# Mutating a minibinder against an ATP synthase delta/epsilon subunit domain

The target is the ATP synthase F1 complex delta/epsilon subunit N-terminal domain-containing protein from the Parcubacteria group.

Target sequence: MVFETPPKIEEKLAVVIRDRGGVLYEGKVDSLSSYNDQGPFDVLALHANFISIIKKSVSLRLRGKVVEDLPVETGVMAVKANNVEVYLGILH

Starting binder sequence: NEKVLVEVDPNKNHDFANDHELIMATIDLMLRIKRLGKELKKDPKYADAKISPIAEFDPLGRVTLKVDIDSSKAEKIAKIIEEFVKQ

Backbone model:
Amino acid sequence: MVFETPPKIEEKLAVVIRDRGGVLYEGKVDSLSSYNDQGPFDVLALHANFISIIKKSVSLRLRGKVVEDLPVETGVMAVKANNVEVYLGILH
Amino acid sequence: NEKVLVEVDPNKNHDFANDHELIMATIDLMLRIKRLGKELKKDPKYADAKISPIAEFDPLGRVTLKVDIDSSKAEKIAKIIEEFVKQ
Repeated sequence: MVFETPPKIEEKLAVVIRDRGGVLYEGKVDSLSSYNDQGPFDVLALHANFISIIKKSVSLRLRGKVVEDLPVETGVMAVKANNVEVYLGILH
Repeated sequence: NEKVLVEVDPNKNHDFANDHELIMATIDLMLRIKRLGKELKKDPKYADAKISPIAEFDPLGRVTLKVDIDSSKAEKIAKIIEEFVKQ
């Protein structure tokens, strides 16, 4: 099945956050905030596509409320279209 | 300090069956470069280094891995990283 994601201002991010034990979060949100070596950053729908190593935390917001806030020692985030995959607990 | 950008093609010498395999291979290479950076910074002459891999998708959906290097020895570090990724 193909989702068509129109370029509308109310588009959401489909986020999956995983660690070695399984899925920590799965849902649609308005935004994601995290940190990389360049500093803090936010991800919104229709954002540029990238893969980044992340640290400190990942926070998800839906309708003005923080619905998830997870600590990150080292993680990786892949953003492609409106899909975000986060992998935590990576470095040894 | 100097700032140097190294570009790496994660597809070099590989054919990936789908986007997921390419993304995962790119993540692996980024993490290996980050670990290399940690090891390099144990040497006092590289201790000031900031080595920041990030990958971007081009308009054709291919991945470009960029490694930002900020160091007093940035050109030397860049050569080390270039040799590392060839292996």

Every structure here, and every gain, loss or lack of change in binding, is a computational estimate rather than a measurement.

## Trial 1

How does p.Met30Ile + p.Pro53Val + p.Ile54His affect the binder's affinity for the target?

Prediction: Affinity falls sharply. In the starting binder, Met30 of the first helix lies across target Ile51, Ser52 and Ile53. On the binder's second strand, Pro53 grazes target Ile53 and Ile54 rests against target Ser52. The variant cannot be placed reliably, so its contacts are unknown. Shorter, branched isoleucine may lack methionine's reach, but the three mutations cannot be separated.

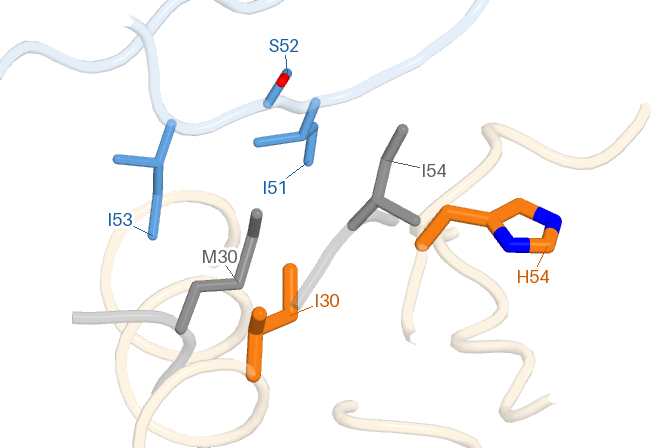
Binder p.Met30Ile and p.Ile54His by target Ile51, Ser52 and Ile53, with old side chains gray, new ones orange and target residues blue. Each close-up shows one of several predicted models, with close polar atoms joined by dashes; the text counts only contacts that most of the models share.

## Trial 2

Does p.Met24Leu make this a better binder?

Prediction: No, a worse one. Met24, in the binder's first helix, only brushes target Tyr87, and leucine makes no lasting contact. So small a change hardly explains the drop. The starting binder remains the parent sequence.

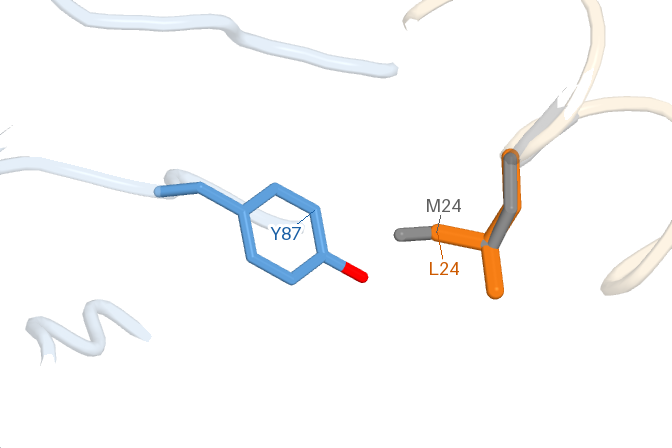
Binder p.Met24Leu near target Tyr87.

## Trial 3

Would the p.Asn13Asp + p.Ala17Pro + p.Lys34Arg variant lose its grip on the target?

Prediction: No, its grip would tighten. Binder Lys34, in the first helix, forms a salt bridge with target Asp37 and leans on target Ile53. Arginine keeps the Ile53 contact and exchanges the bridge for a hydrogen bond to target Thr74, which its longer, donor-rich side chain suits. Binder loop positions 13 and 17 stay clear of the target, although proline could stiffen that loop. No single mutation can be credited, and all three enter the parent sequence.

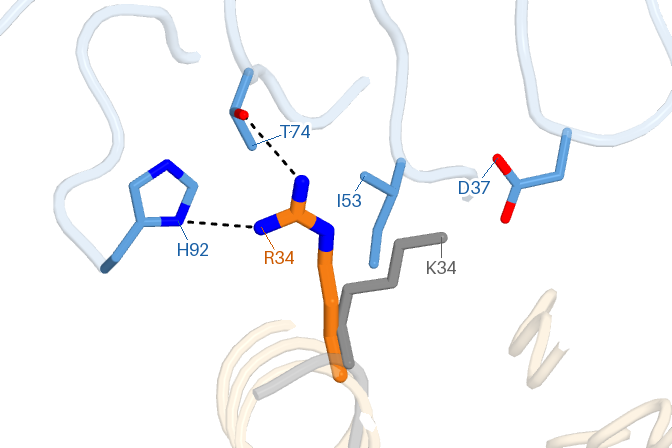
Binder p.Lys34Arg with target Asp37, Ile53, Thr74 and His92.

## Trial 4

Does p.Met30Val + p.Pro53Glu + p.Ile54Tyr hurt or help binding?

Prediction: It hurts badly. Binder Val30 only skims target Ile53, where methionine covers three residues, and binder Glu53 and Tyr54 make no sustained contact. Binder Leu31 also loses target Val76, and binder Arg34 loses its bond to target Thr74. New contacts with target Tyr87, Ala78 and Ile51 do not compensate. A smaller side chain and a new charge beside a hydrophobic patch may both contribute.

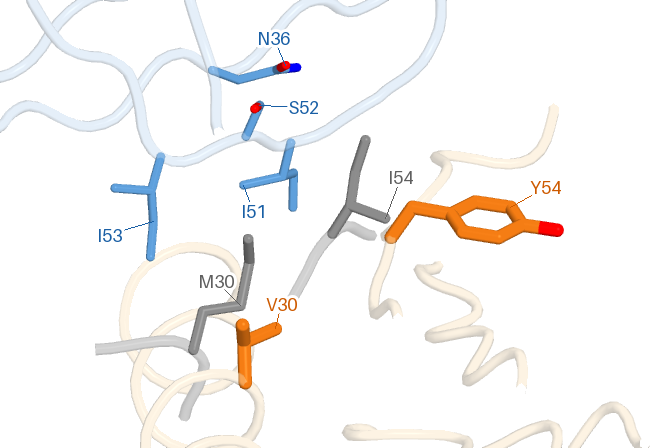
Binder p.Met30Val and p.Ile54Tyr with target Asn36, Ile51, Ser52 and Ile53.

## Trial 5

Does p.Ile23Phe + p.Arg34Met + p.Glu56Ala sacrifice binding strength?

Prediction: Yes, a great deal of it. In the binder's first helix, Phe23 adds target Ala78 to its Ile51 contact. Binder Met34 touches target Ile53 and Leu91 but cannot replace arginine's hydrogen bond to Thr74. Binder strand position 56 is marginal before and after. The salt bridge from binder Asp19 to target Lys80 disappears, as do the contacts of binder Ile27 with target Tyr87 and binder Leu31 with target Ile53, suggesting that the helix sits differently.

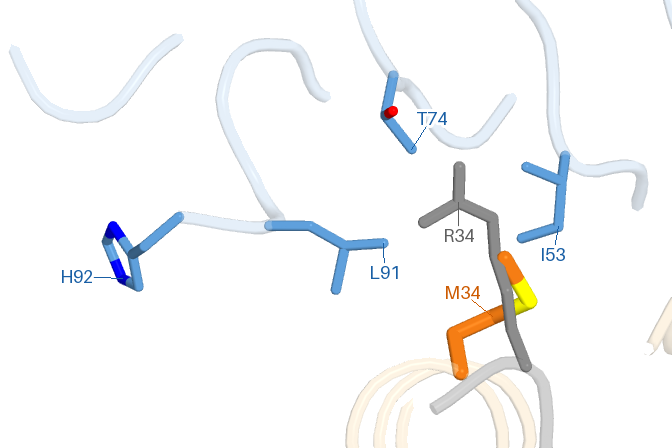
Binder p.Arg34Met with target Ile53, Thr74, Leu91 and His92.

## Trial 6

What is the effect of p.Ile54Phe on affinity?

Prediction: There is no discernible effect. Binder Ile54 rests on target Ser52, whereas phenylalanine just grazes target Ile51. Meanwhile binder Pro53 settles more closely on target Ile53, perhaps offsetting the loss. The parent sequence keeps isoleucine.

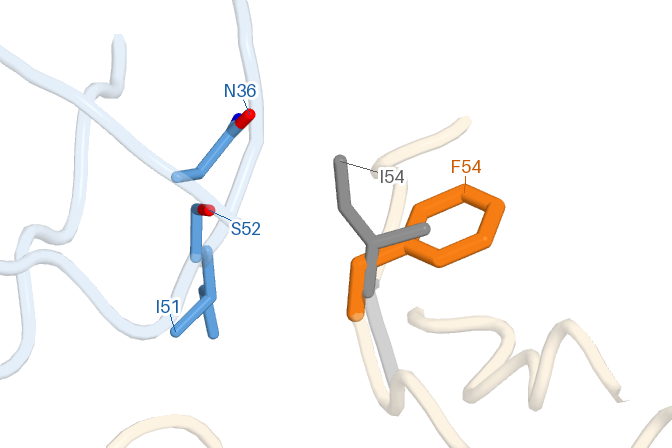
Binder p.Ile54Phe with target Asn36, Ile51 and Ser52.

## Trial 7

Is the binder any better with p.Leu31Lys + p.Ser52Ala + p.Glu56Gly?

Prediction: No, it is far worse, and no trustworthy bound arrangement emerges. In the parent sequence, binder helix residue Leu31 nestles among target Ile53, Val76 and Ile90, an unfriendly setting for a charged lysine. Alanine removes the hydroxyl of binder Ser52, which hydrogen-bonds to target Asp37. Binder Glu56 hardly meets the target, but glycine could loosen its strand. Any of these might contribute.

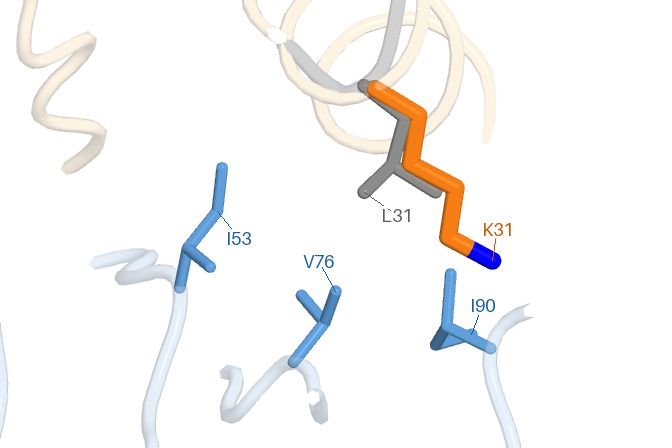
Binder p.Leu31Lys, laid onto the parent sequence's pose, with target Ile53, Val76 and Ile90.

## Trial 8

If the p.Pro53Met variant were made, would its grip loosen?

Prediction: No, it would tighten. Binder Pro53 scarcely reaches target Ile53, while methionine packs against it. Binder Leu31 gives up that residue, but binder Ile54 gains target Phe50 and binder Asp19 lies closer against target Lys80. A long, flexible hydrophobic side chain probably fills this space better, and removing proline may also favor a regular strand. Met53 joins the parent sequence.

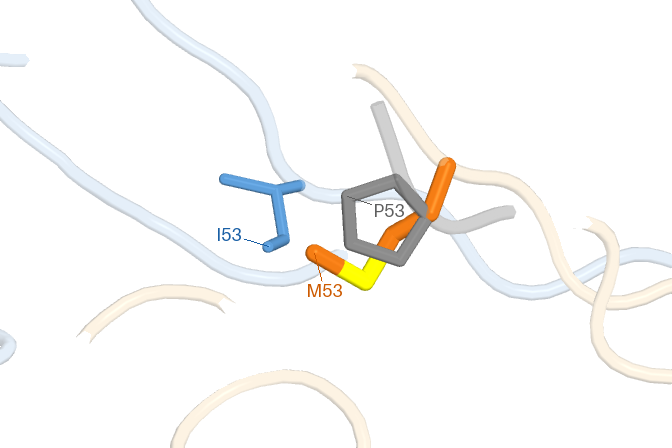
Binder p.Pro53Met with target Ile53.

## Trial 9

Is binding hurt or helped by p.Met53Ile + p.Ala55Val + p.Phe57Met?

Prediction: It is hurt severely. All three mutations lie on the binder's second strand. Isoleucine at 53 loses target Ile53, although binder Leu31 regains it. Binder Val55 keeps alanine's packing and backbone hydrogen bond with target Ile51. Binder Phe57 contacts target Asn49, Phe50, Ile51 and Lys80, but methionine retains only Asn49, without the backbone bond to it. Contacts from binder Ser52 and Ile54 also vanish, so the strand appears to hold on less extensively.

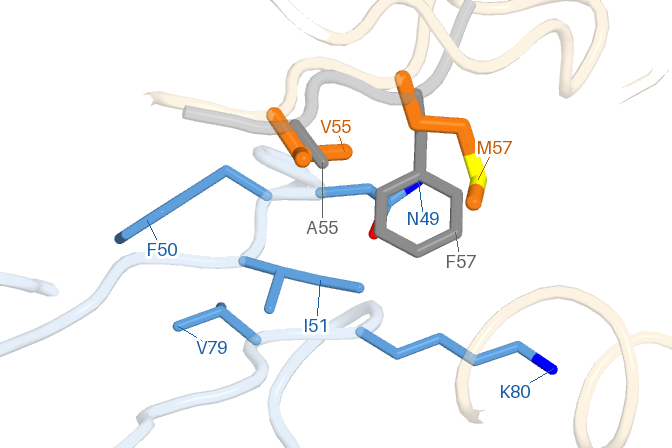
Binder p.Phe57Met and p.Ala55Val with target Asn49, Phe50, Ile51, Val79 and Lys80.

## Trial 10

Does p.His14Lys + p.Asp15Glu + p.His20Gln cost binding strength?

Prediction: No, strength is preserved. Binder loop positions 14 and 15 make no persistent target contact in either form. In the binder's first helix, Gln20 turns histidine's light touch on target Tyr87 into a hydrogen bond, with no evident net benefit. The parent sequence is unchanged.

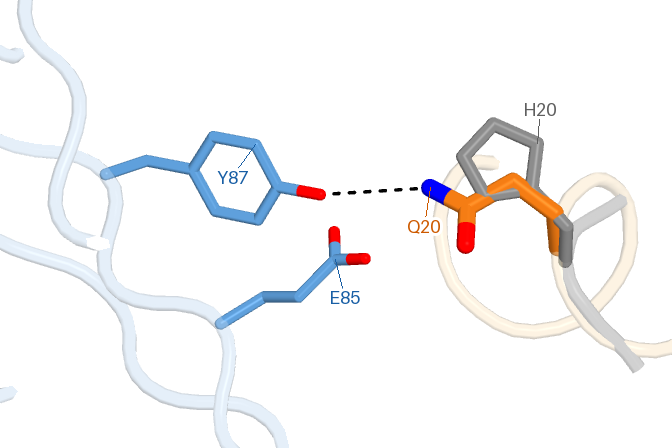
Binder p.His20Gln with target Glu85 and Tyr87.

## Trial 11

How does affinity respond to p.Lys76Glu?

Prediction: It stays about the same. Position 76, in the binder's second helix, is away from the target with either residue, which probably explains why reversing its charge is tolerated. The mutation is not kept.

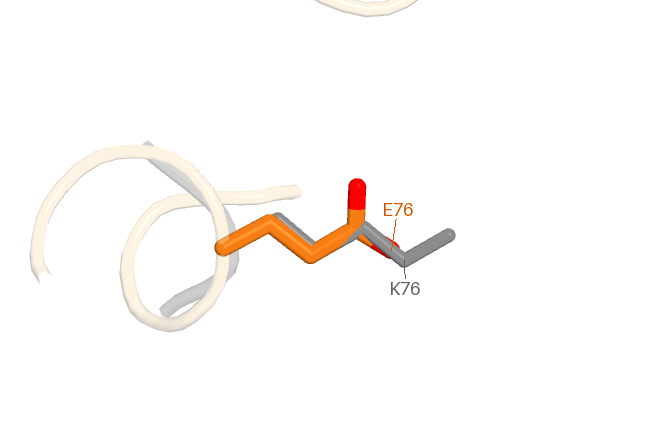
Binder p.Lys76Glu, with no target residue close enough to draw.

## Trial 12

Does p.His20Gln alone make a better binder?

Prediction: No, it is much the same. This time binder Gln20 merely brushes target Tyr87, as histidine does. The hydrogen bond of trial 10 therefore looks neither dependable nor important, and the parent sequence retains His20.

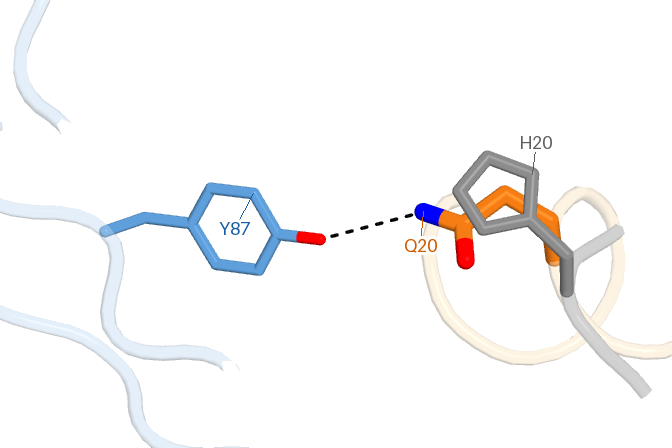
Binder p.His20Gln beside target Tyr87.

## Trial 13

Would the binder lose its hold on the target with p.Ile27Leu?

Prediction: Yes, its hold would loosen greatly. Ile27, in the binder's first helix, sits against target Val76 and Tyr87. Leucine keeps Val76 but trades Tyr87 for target Ile51, and binder Met53 loses target Ile53. The two side chains match in size and differ in where they branch, so this site seems to select for shape as well as hydrophobicity.

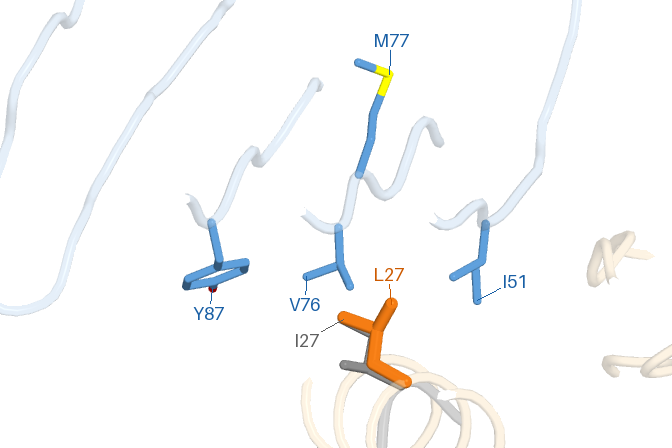
Binder p.Ile27Leu with target Ile51, Val76, Met77 and Tyr87.

## Trial 14

Does p.Leu31Ile + p.Glu56Tyr + p.Phe57Tyr help binding or hurt it?

Prediction: It hurts. Binder Ile31 keeps target Ile90 but exchanges Val76 for Leu91. Binder Tyr56 packs against target Phe50, where glutamate only skims Asn49. Binder Tyr57 preserves the backbone bond and most of phenylalanine's contacts, but loses target Ile51. The lost packing on Val76 and Ile51 may outweigh the additions.

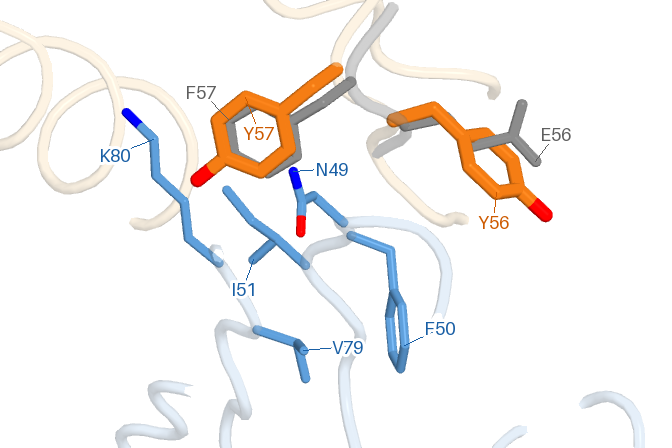
Binder p.Phe57Tyr and p.Glu56Tyr with target Asn49, Phe50, Ile51, Val79 and Lys80.

## Trial 15

Is binding strength sacrificed by p.Ala47Ser?

Prediction: No, it is preserved. This binder loop position has no stable contact with the target before or after, so the added hydroxyl apparently matters little. The parent sequence keeps alanine.

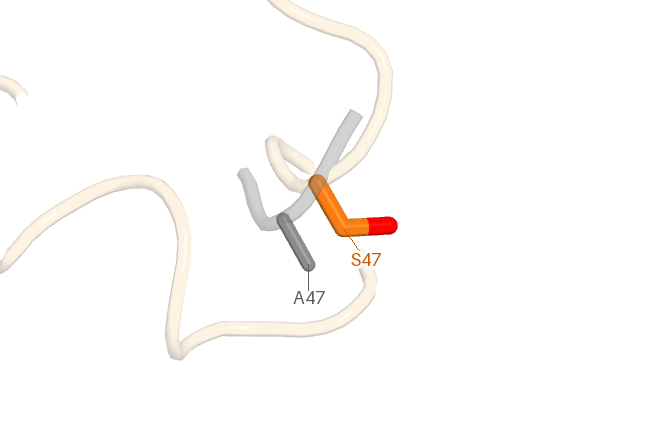
Binder p.Ala47Ser, with no target residue in range.

## Trial 16

What does p.Asp19Leu + p.Ile27Phe + p.Arg34Leu do to affinity?

Prediction: Affinity drops steeply, and the variant has no reliable placement on the target. Along the binder's first helix, the leucines can reproduce neither Asp19's salt bridge to target Lys80 nor Arg34's hydrogen bond to target Thr74. Phenylalanine may also crowd the site by target Val76 and Tyr87, where even leucine fares poorly. Each mutation's share is unknown.

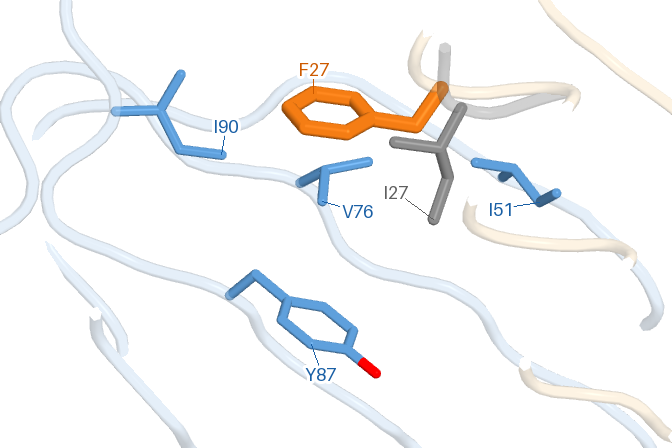
Binder p.Ile27Phe with target Ile51, Val76, Tyr87 and Ile90.

## Trial 17

Does p.Val4Ala + p.Glu21Ala + p.Ala47Ser improve the binder?

Prediction: No, it makes no real difference. These positions lie in the binder's first strand, first helix and a loop, respectively, and none engages the target with either side chain. None of the mutations is carried forward.

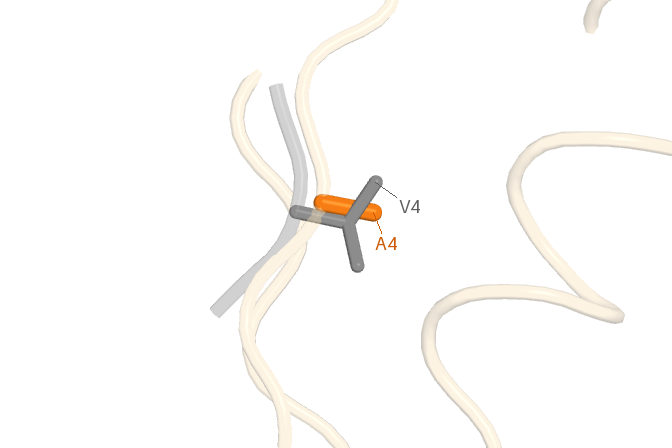
Binder p.Val4Ala, with no target residue near enough to show.

## Trial 18

Would p.Glu21Ala alone weaken the binder's grip?

Prediction: No, its grip would stay about the same. Although binder position 21 belongs to the helix that meets the target, neither glutamate nor alanine makes lasting contact. The parent sequence stands.

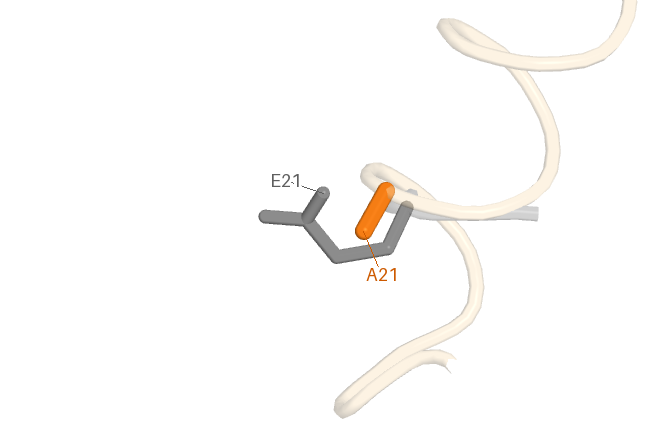
Binder p.Glu21Ala, with no target residue within reach.

## The resulting design

The best design is the trial 8 variant, which carries p.Asn13Asp + p.Ala17Pro + p.Lys34Arg + p.Pro53Met. It is predicted to bind far better than the starting binder, with a confidently modelled interface.

Final binder sequence: NEKVLVEVDPNKDHDFPNDHELIMATIDLMLRIRRLGKELKKDPKYADAKISMIAEFDPLGRVTLKVDIDSSKAEKIAKIIEEFVKQ

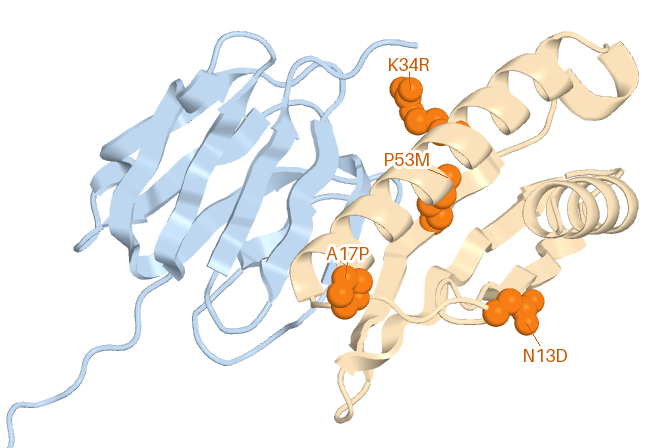
The final complex, with the target pale blue, the binder pale orange and side chains that differ from the start as orange spheres.

## What does this target want from a binder?

The predictions favor a helix and a strand that together cover the target's hydrophobic patch of Phe50, Ile51, Ile53, Val76, Tyr87 and Ile90. On the binder's helix, Ile23 and Thr26 meet target Ile51, Met30 spans target Ile51 to Ile53, and Ile27 and Leu31 cover target Val76, Tyr87 and Ile90. Single mutations support isoleucine at binder position 27 and methionine at 24, each over leucine.

On the binder's strand, the predictions favor long, flexible methionine at 53, a hydrophobic residue at 54 (isoleucine or phenylalanine) and phenylalanine at 57. Binder Ala55 and Phe57 make backbone hydrogen bonds to target Ile51 and Asn49. Polar side chains border the patch, with binder Asp19 pairing with target Lys80, Arg34 with target Thr74, and Lys38 with target His92.

The predictions disfavor shortening binder Met30 or Met53, placing charge against the hydrophobic patch, and making binder Asp19 or Arg34 nonpolar, though these warnings all come from combined mutations. The substitutions tried at binder positions 4, 14, 15, 20, 21, 47 and 76 leave predicted binding essentially unchanged.